Target, a DinB family protein from Chloroflexota: MRKSQFLVRLANAREDWEHALNYVGSIRLGIGGVSGHWSARDVLAHILSREQYIADRLHEIAQGESLPPCQTQEELETYYTDFGYPDYESPLLTEADANEWAVRKLKHTPFMELIELELRVYDSIYESVKTLSEEQLNENNLFKRIARYTAEHYRHHATDIRKRFNLPVIR

Starting nanobody: EVQLVESGGGLVQAGGSLRLSCVASGITSSISSMAWYRQPPGNERDWVATIGGALILYADSVKGRFTVSRDNAKNTLYLQMNSLEPEDTATYYCWDLNNEIWGQGTLVTVSS

Folding the sequences together gives this model.
Amino acid sequence: MRKSQFLVRLANAREDWEHALNYVGSIRLGIGGVSGHWSARDVLAHILSREQYIADRLHEIAQGESLPPCQTQEELETYYTDFGYPDYESPLLTEADANEWAVRKLKHTPFMELIELELRVYDSIYESVKTLSEEQLNENNLFKRIARYTAEHYRHHATDIRKRFNLPVIR
Amino acid sequence: EVQLVESGGGLVQAGGSLRLSCVASGITSSISSMAWYRQPPGNERDWVATIGGALILYADSVKGRFTVSRDNAKNTLYLQMNSLEPEDTATYYCWDLNNEIWGQGTLVTVSS
Repeated sequence: MRKSQFLVRLANAREDWEHALNYVGSIRLGIGGVSGHWSARDVLAHILSREQYIADRLHEIAQGESLPPCQTQEELETYYTDFGYPDYESPLLTEADANEWAVRKLKHTPFMELIELELRVYDSIYESVKTLSEEQLNENNLFKRIARYTAEHYRHHATDIRKRFNLPVIR
Repeated sequence: EVQLVESGGGLVQAGGSLRLSCVASGITSSISSMAWYRQPPGNERDWVATIGGALILYADSVKGRFTVSRDNAKNTLYLQMNSLEPEDTATYYCWDLNNEIWGQGTLVTVSS
């Protein structure tokens, strides 16, 4: 995959997400039922945790480092202690646990703190993609891994918000 | 090194308008997320507005009266403030989310 093509796809998905967030604002943030029982706030926390995960992995790759996925429960617990989120690529992590960890951890974080952190983390991911070589981004399915935690989430949850609030299709 | 300089503050009567500017220098990123905060006399800084790529969010107290915008060619963030109220009296700061840097602030005084 070419870097320029990926960056366009990432930016388009991000724009869709940001437009949905503009509609939600502070007024609709706590209204449940956006994704299952989750509110838009819960969805934001869910996305942020995964963004932080891949942002930190990209930073490590830029330094010439790579951590293998956790293979034991002890490794997974140590990972969580060290980073504040689970190893989302560990085979030990169930989909249900993965989905609930960030929502529970971040449930008391003020909205503006969540938004500012999420914006900063997204900008870091975008800048990492620009800085890494195309060869690095094609190694170990890195483009696909980035998309899994970013563009795919942005598109999916922007759709969730639009369905919940009966919003028009983005032009 | 990134530096932020706010300008456009001053004295205005209630119901009036002001446009604040925040000029950024030393920026090399193609993406920048920015915010406006304000500090009323004797109080803590309060959030006013945030702008990302397409994201634009406002505090409830200013929604409909204030408009944030950005000119990327000039590396300048704007805050258009309309229908100003005495409660809007504060030092206004811009904030660069990515570099975690504040500007020095610009004072807005709204007289009754």

The site is almost entirely helical. One stretch of the target supplies E18, L21 and N22, and another runs from F111 to K130, mixing the hydrophobic M112, I115, L119 and Y126 with the charged E116, R120, D123 and E127. The nanobody starts with its CDR2 backbone hydrogen-bonded to E18 and N22, CDR1 against L119, D123 and Y126, and CDR3 across E116 to D123.

Numbering is sequential along each chain, not by an antibody scheme. All structures and outcomes here are model predictions, not experimental results.

## Mutant 1: I31T+I56R

I31T+I56R scores above the starting design and becomes the current lead. In CDR1, T31 keeps isoleucine's packing on the target's Y126, and its hydroxyl adds a hydrogen bond to D123, while the binder's S33 loses its own bond to that aspartate. In CDR2, position 56 binds the target's N22 through the backbone both before and after. Threonine plausibly suits a spot between a ring and a carboxylate, but either mutation could be responsible.

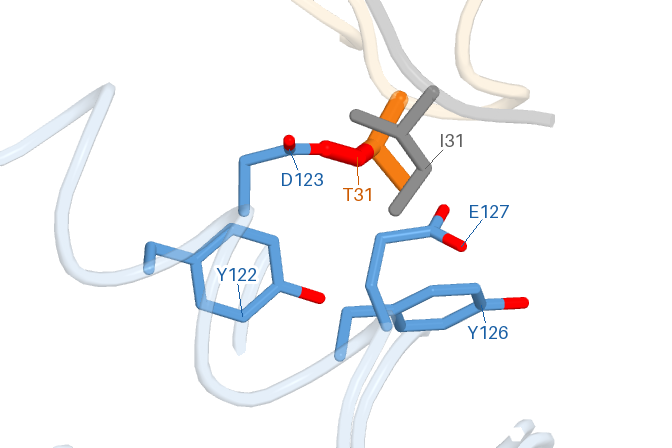
I31T near the target's Y122, D123, Y126 and E127, with the old side chain gray, the new one orange and target residues blue. In every panel, a dashed line is a polar contact in that particular model; the text follows the consensus of the predictions, so the two can differ.

## Mutant 2: T31Q

With T31Q, predicted binding is unchanged, and the lead keeps threonine. The longer glutamine makes no steady contact, giving up the target's D123 and Y126. Those contacts appear dispensable, which cautions against crediting them with the previous gain.

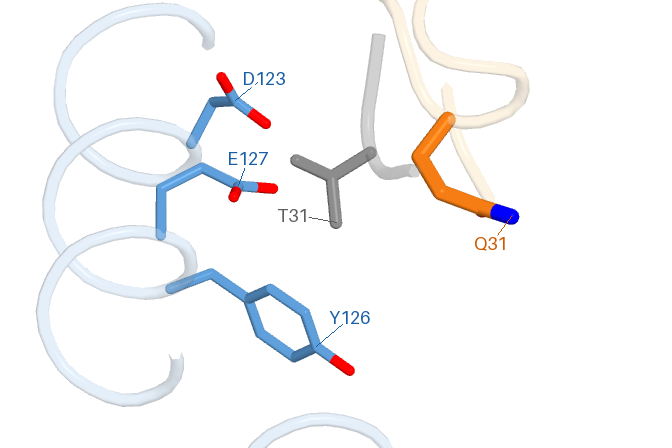
T31Q beside the target's D123, Y126 and E127.

## Mutant 3: S33W+N98L

S33W+N98L scores level with the current lead and is not kept. W33 in CDR1 extends serine's contact with the target's L119 to Y122 and D123. L98 in CDR3 trades a hydrogen bond to D123 for packing on R120. Meanwhile the binder's T31 loses D123 and Y126, and G53 loses its backbone bond to E18, so gains and losses may cancel.

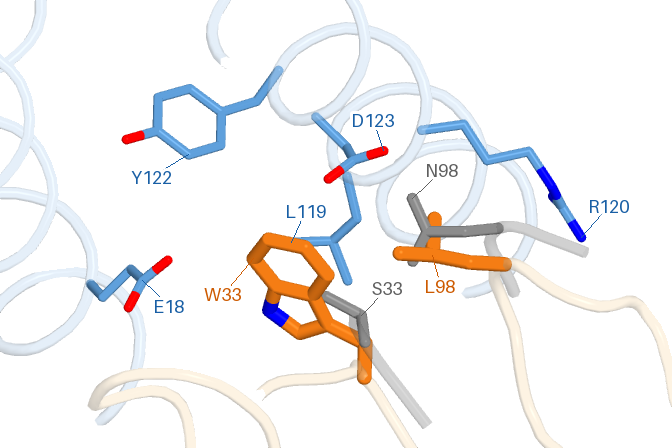
S33W+N98L with the target's E18, L119, R120, Y122 and D123.

## Mutant 4: L97R

L97R sharply reduces predicted binding. In CDR3, arginine still packs on the target's E116 and L119 and even forms a salt bridge with E116, but it brings positive charge close to R120. The binder's T31 and S33 also lose contacts. Repulsion and a disturbed CDR1 probably outweigh the new ion pair.

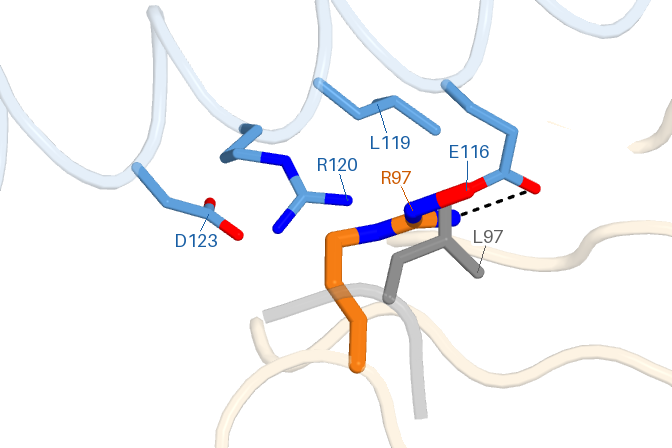
L97R among the target's E116, L119, R120 and D123.

## Mutant 5: S29V+L55T

S29V+L55T scores below the current lead. Valine cannot make the hydrogen bonds that S29 in CDR1 offers the target's D123 and E127. In CDR2, T55 adds a side-chain bond to E18 but forfeits leucine's packing on E18, L21 and L119. Either loss could explain the drop.

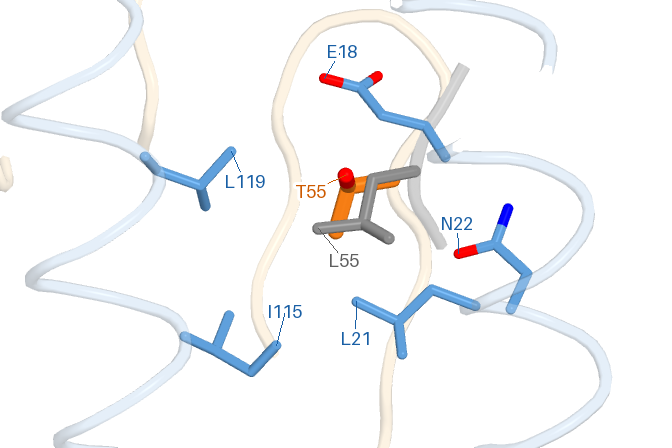
L55T facing the target's E18, L21, N22, I115 and L119.

## Mutant 6: L55N

L55N falls far below the current lead. The model cannot place this mutant with confidence, so there are no new contacts to read. Asparagine is close to leucine in size but polar, suggesting that hydrophobic contact with the target's L21 and L119 helps anchor the nanobody.

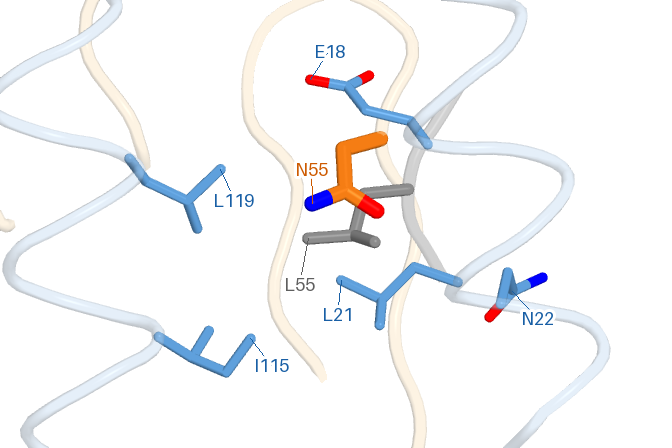
L55N with the target's E18, L21, N22, I115 and L119.

## Mutant 7: A35L+L55F

Predicted binding is reduced for A35L+L55F. In CDR1, L35 only grazes the target's E116, where alanine has no steady contact. F55 keeps leucine's contacts and reaches I115 too. However, the binder's L57 loses I115, and framework residues Y37 and D60 lose their hydrogen bonds to E116 and S26. Extra bulk at either position may shift the nanobody on the helices.

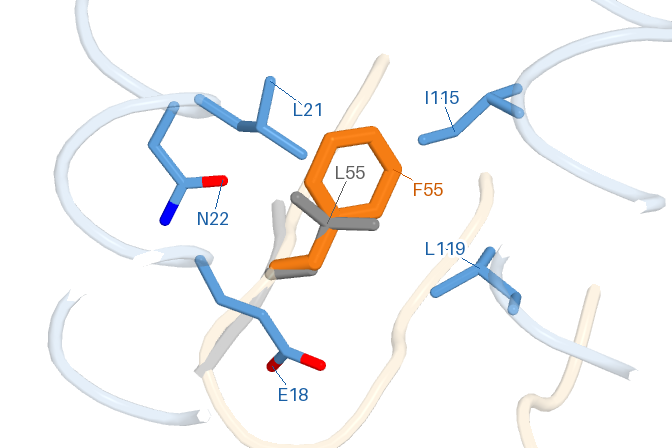
L55F against the target's E18, L21, N22, I115 and L119.

## Mutant 8: S32N+E100R

S32N+E100R improves predicted binding and becomes the current lead. Position 32 in CDR1 merely brushes the target's D123 with either side chain. In CDR3, E100's salt bridge to the target's R120 gives way to an arginine packed against it, like charges close together. The contacts do not explain the gain, though the salt bridge is evidently not required.

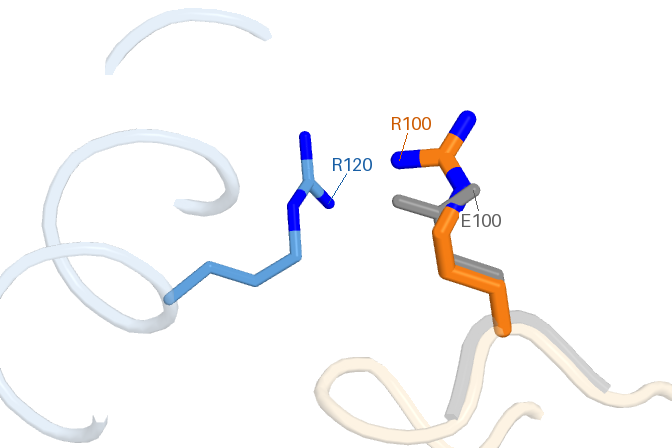
E100R next to the target's R120.

## Mutant 9: L97I

L97I scores above the current lead and is carried forward. Isoleucine packs on the target's E116 and L119 just as leucine does, and the differences lie elsewhere. The binder's S30 gains packing on Y126 and backbone and side-chain bonds to E127, while N98 loses its bond to D123. The β-branched side chain may seat the nanobody a little differently, favoring CDR1.

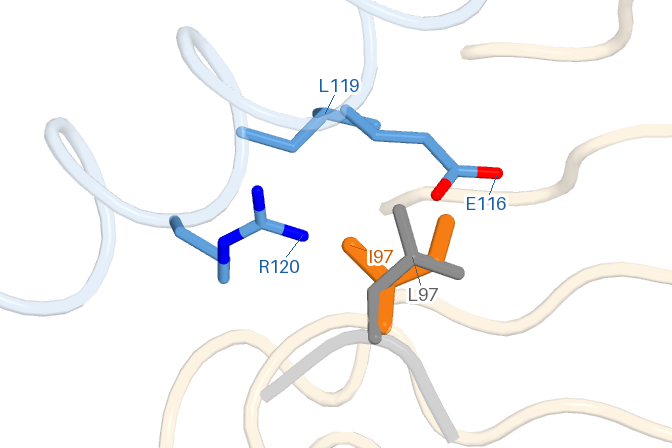
L97I with the target's E116, L119 and R120.

## Mutant 10: S33L+L55W

S33L+L55W greatly reduces predicted binding. L33 adds the target's D123 to serine's contact with L119, and W55, like phenylalanine, adds I115. Yet the binder's S30 loses its packing on Y126 and bonds to E127 and K130. Since an earlier mutant tolerates tryptophan at 33, crowding at 55 is the likelier cause, though this pair cannot prove it.

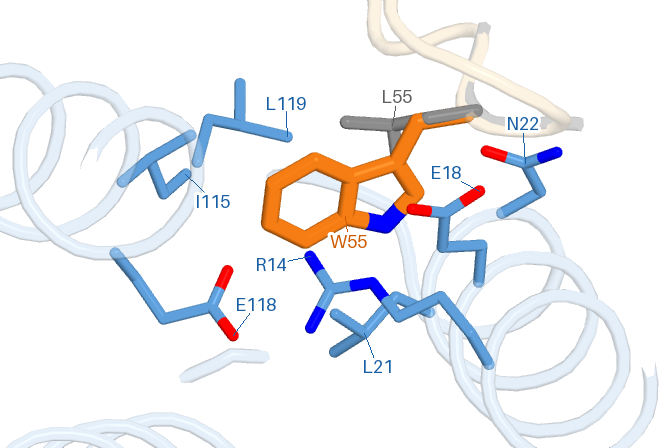
L55W amid the target's R14, E18, L21, N22, I115, E118 and L119.

## Mutant 11: T50N+G52N

T50N+G52N scores below the current lead. Position 50 in CDR2 stays in only light contact with the target. N52 packs on the target's L119 and hydrogen-bonds to E18, which glycine just skims, but the binder's G53 and L55 lose their backbone bonds to E18. The new side chain seems to displace a better arrangement made by the main chain.

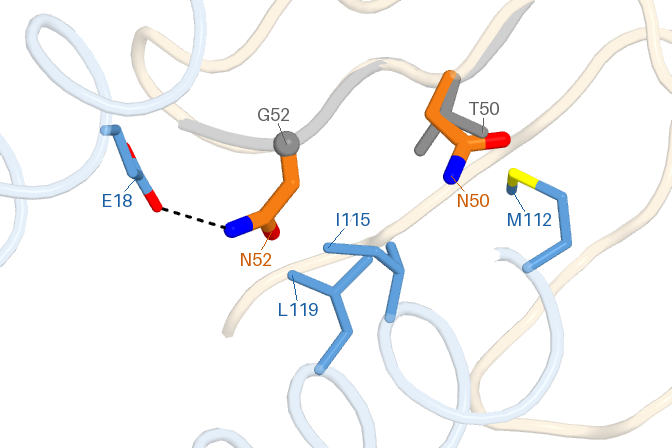
T50N+G52N near the target's E18, M112, I115 and L119.

## Mutant 12: S30R

S30R leaves predicted binding unchanged and is not adopted. Arginine gives up serine's packing on the target's Y126 and its bonds to E127 and K130, and sits close to the like-charged K130. That this costs so little suggests a forgiving edge, and weakens the idea that S30's contacts explain the benefit of L97I.

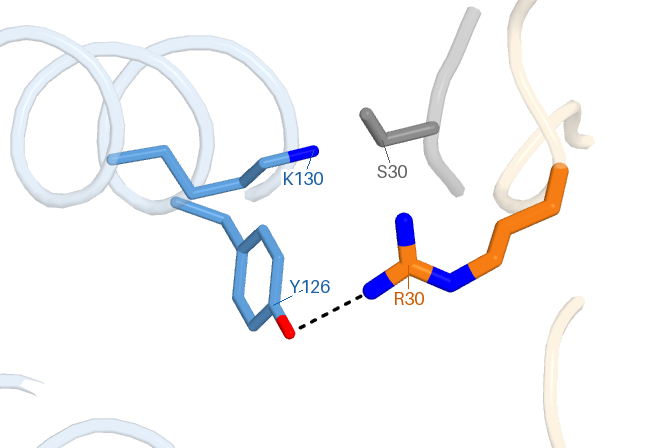
S30R by the target's Y126 and K130, with the old binder laid onto the new pose.

## Mutant 13: R100E

The reversion R100E scores about the same as the current lead, so arginine stays. Glutamate packs on the target's R120 without recovering the salt bridge. Charge here seems to matter little, hinting that S32N contributed to the earlier gain, although position 97 has since changed.

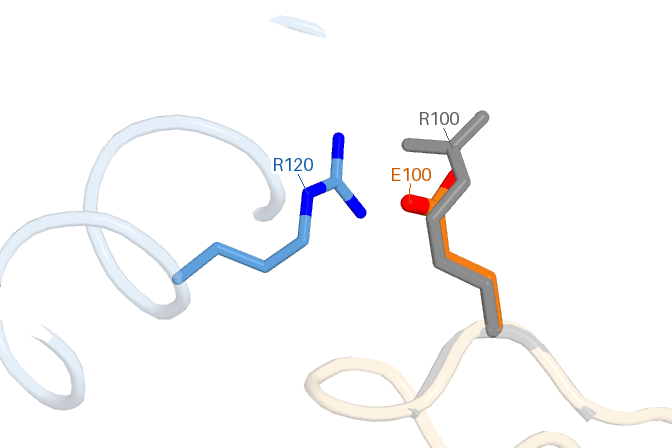
R100E alongside the target's R120.

## Mutant 14: T50D+R56I

T50D+R56I scores far below the current lead. The nanobody adopts a different pose, with D50 near the target's E100 and salt-bridged to its R104. I56 has lost the backbone bond to N22 and only grazes Q73. The starting design holds the original site with I56, so suspicion falls on placing a carboxylate where threonine faces the hydrophobic M112 and L119.

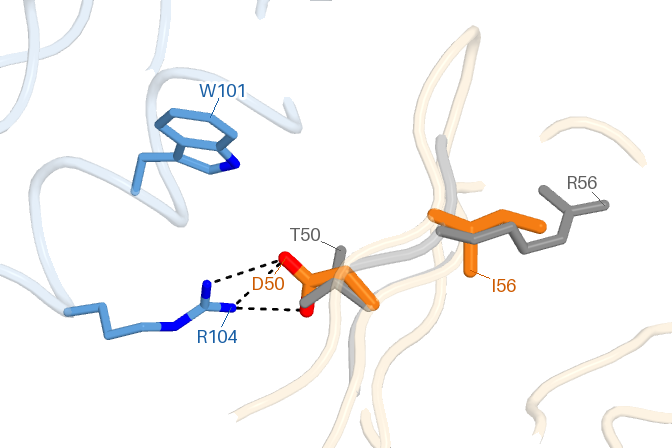
T50D+R56I with the target's W101 and R104, the old binder laid onto the new pose.

## Mutant 15: W95N+N98V

Predicted binding is unchanged by W95N+N98V, and the lead stands. In CDR3, N95 loses tryptophan's hydrogen bond to the target's E116, while V98 packs on D123 as asparagine does. The binder's I97 gains a backbone bond to R120, which may compensate.

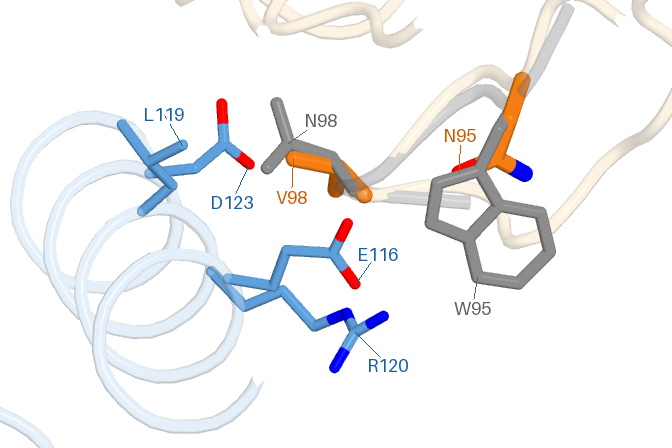
W95N+N98V near the target's E116, L119, R120 and D123.

## The best design

The best design carries I31T+S32N+I56R+L97I+E100R and scores far above the start, with a confidently predicted interface.

Its sequence: EVQLVESGGGLVQAGGSLRLSCVASGITSSTNSMAWYRQPPGNERDWVATIGGALRLYADSVKGRFTVSRDNAKNTLYLQMNSLEPEDTATYYCWDINNRIWGQGTLVTVSS

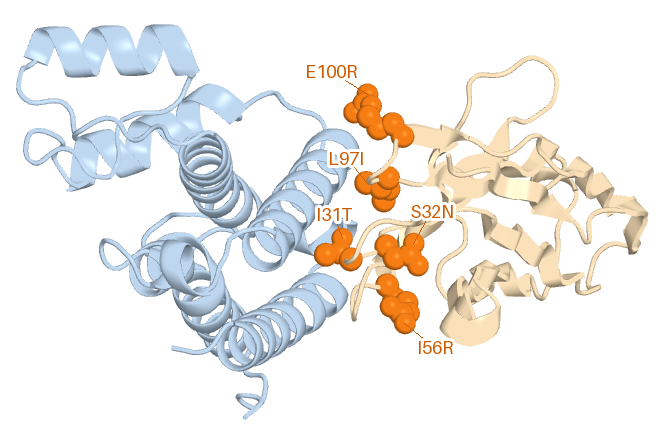
The final complex, target pale blue and binder pale orange, with side chains that differ from the start as orange spheres.

## What this target wants

The predictions favor a binder anchored by two aliphatic side chains around the target's L119. Leucine at 55 also covers E18 and L21, and every mutant with a polar or aromatic replacement scores lower. Position 97, over E116 and L119, does best with isoleucine and poorly with arginine.

They also favor keeping the binder's backbone at 53 to 56 bonded to the target's E18 and N22, with glycine at 52 and no acidic side chain at 50. Framework residues Y37, W47 and D60 support the interface at the target's E116, M112 and S26.

Small polar residues at binder positions 30 and 31 suit the target's D123, Y126 and E127, but these positions tolerate change, as do 98 and 100. Avoid adding bulk or an extra polar contact where it disturbs the central packing or the CDR2 backbone bonds.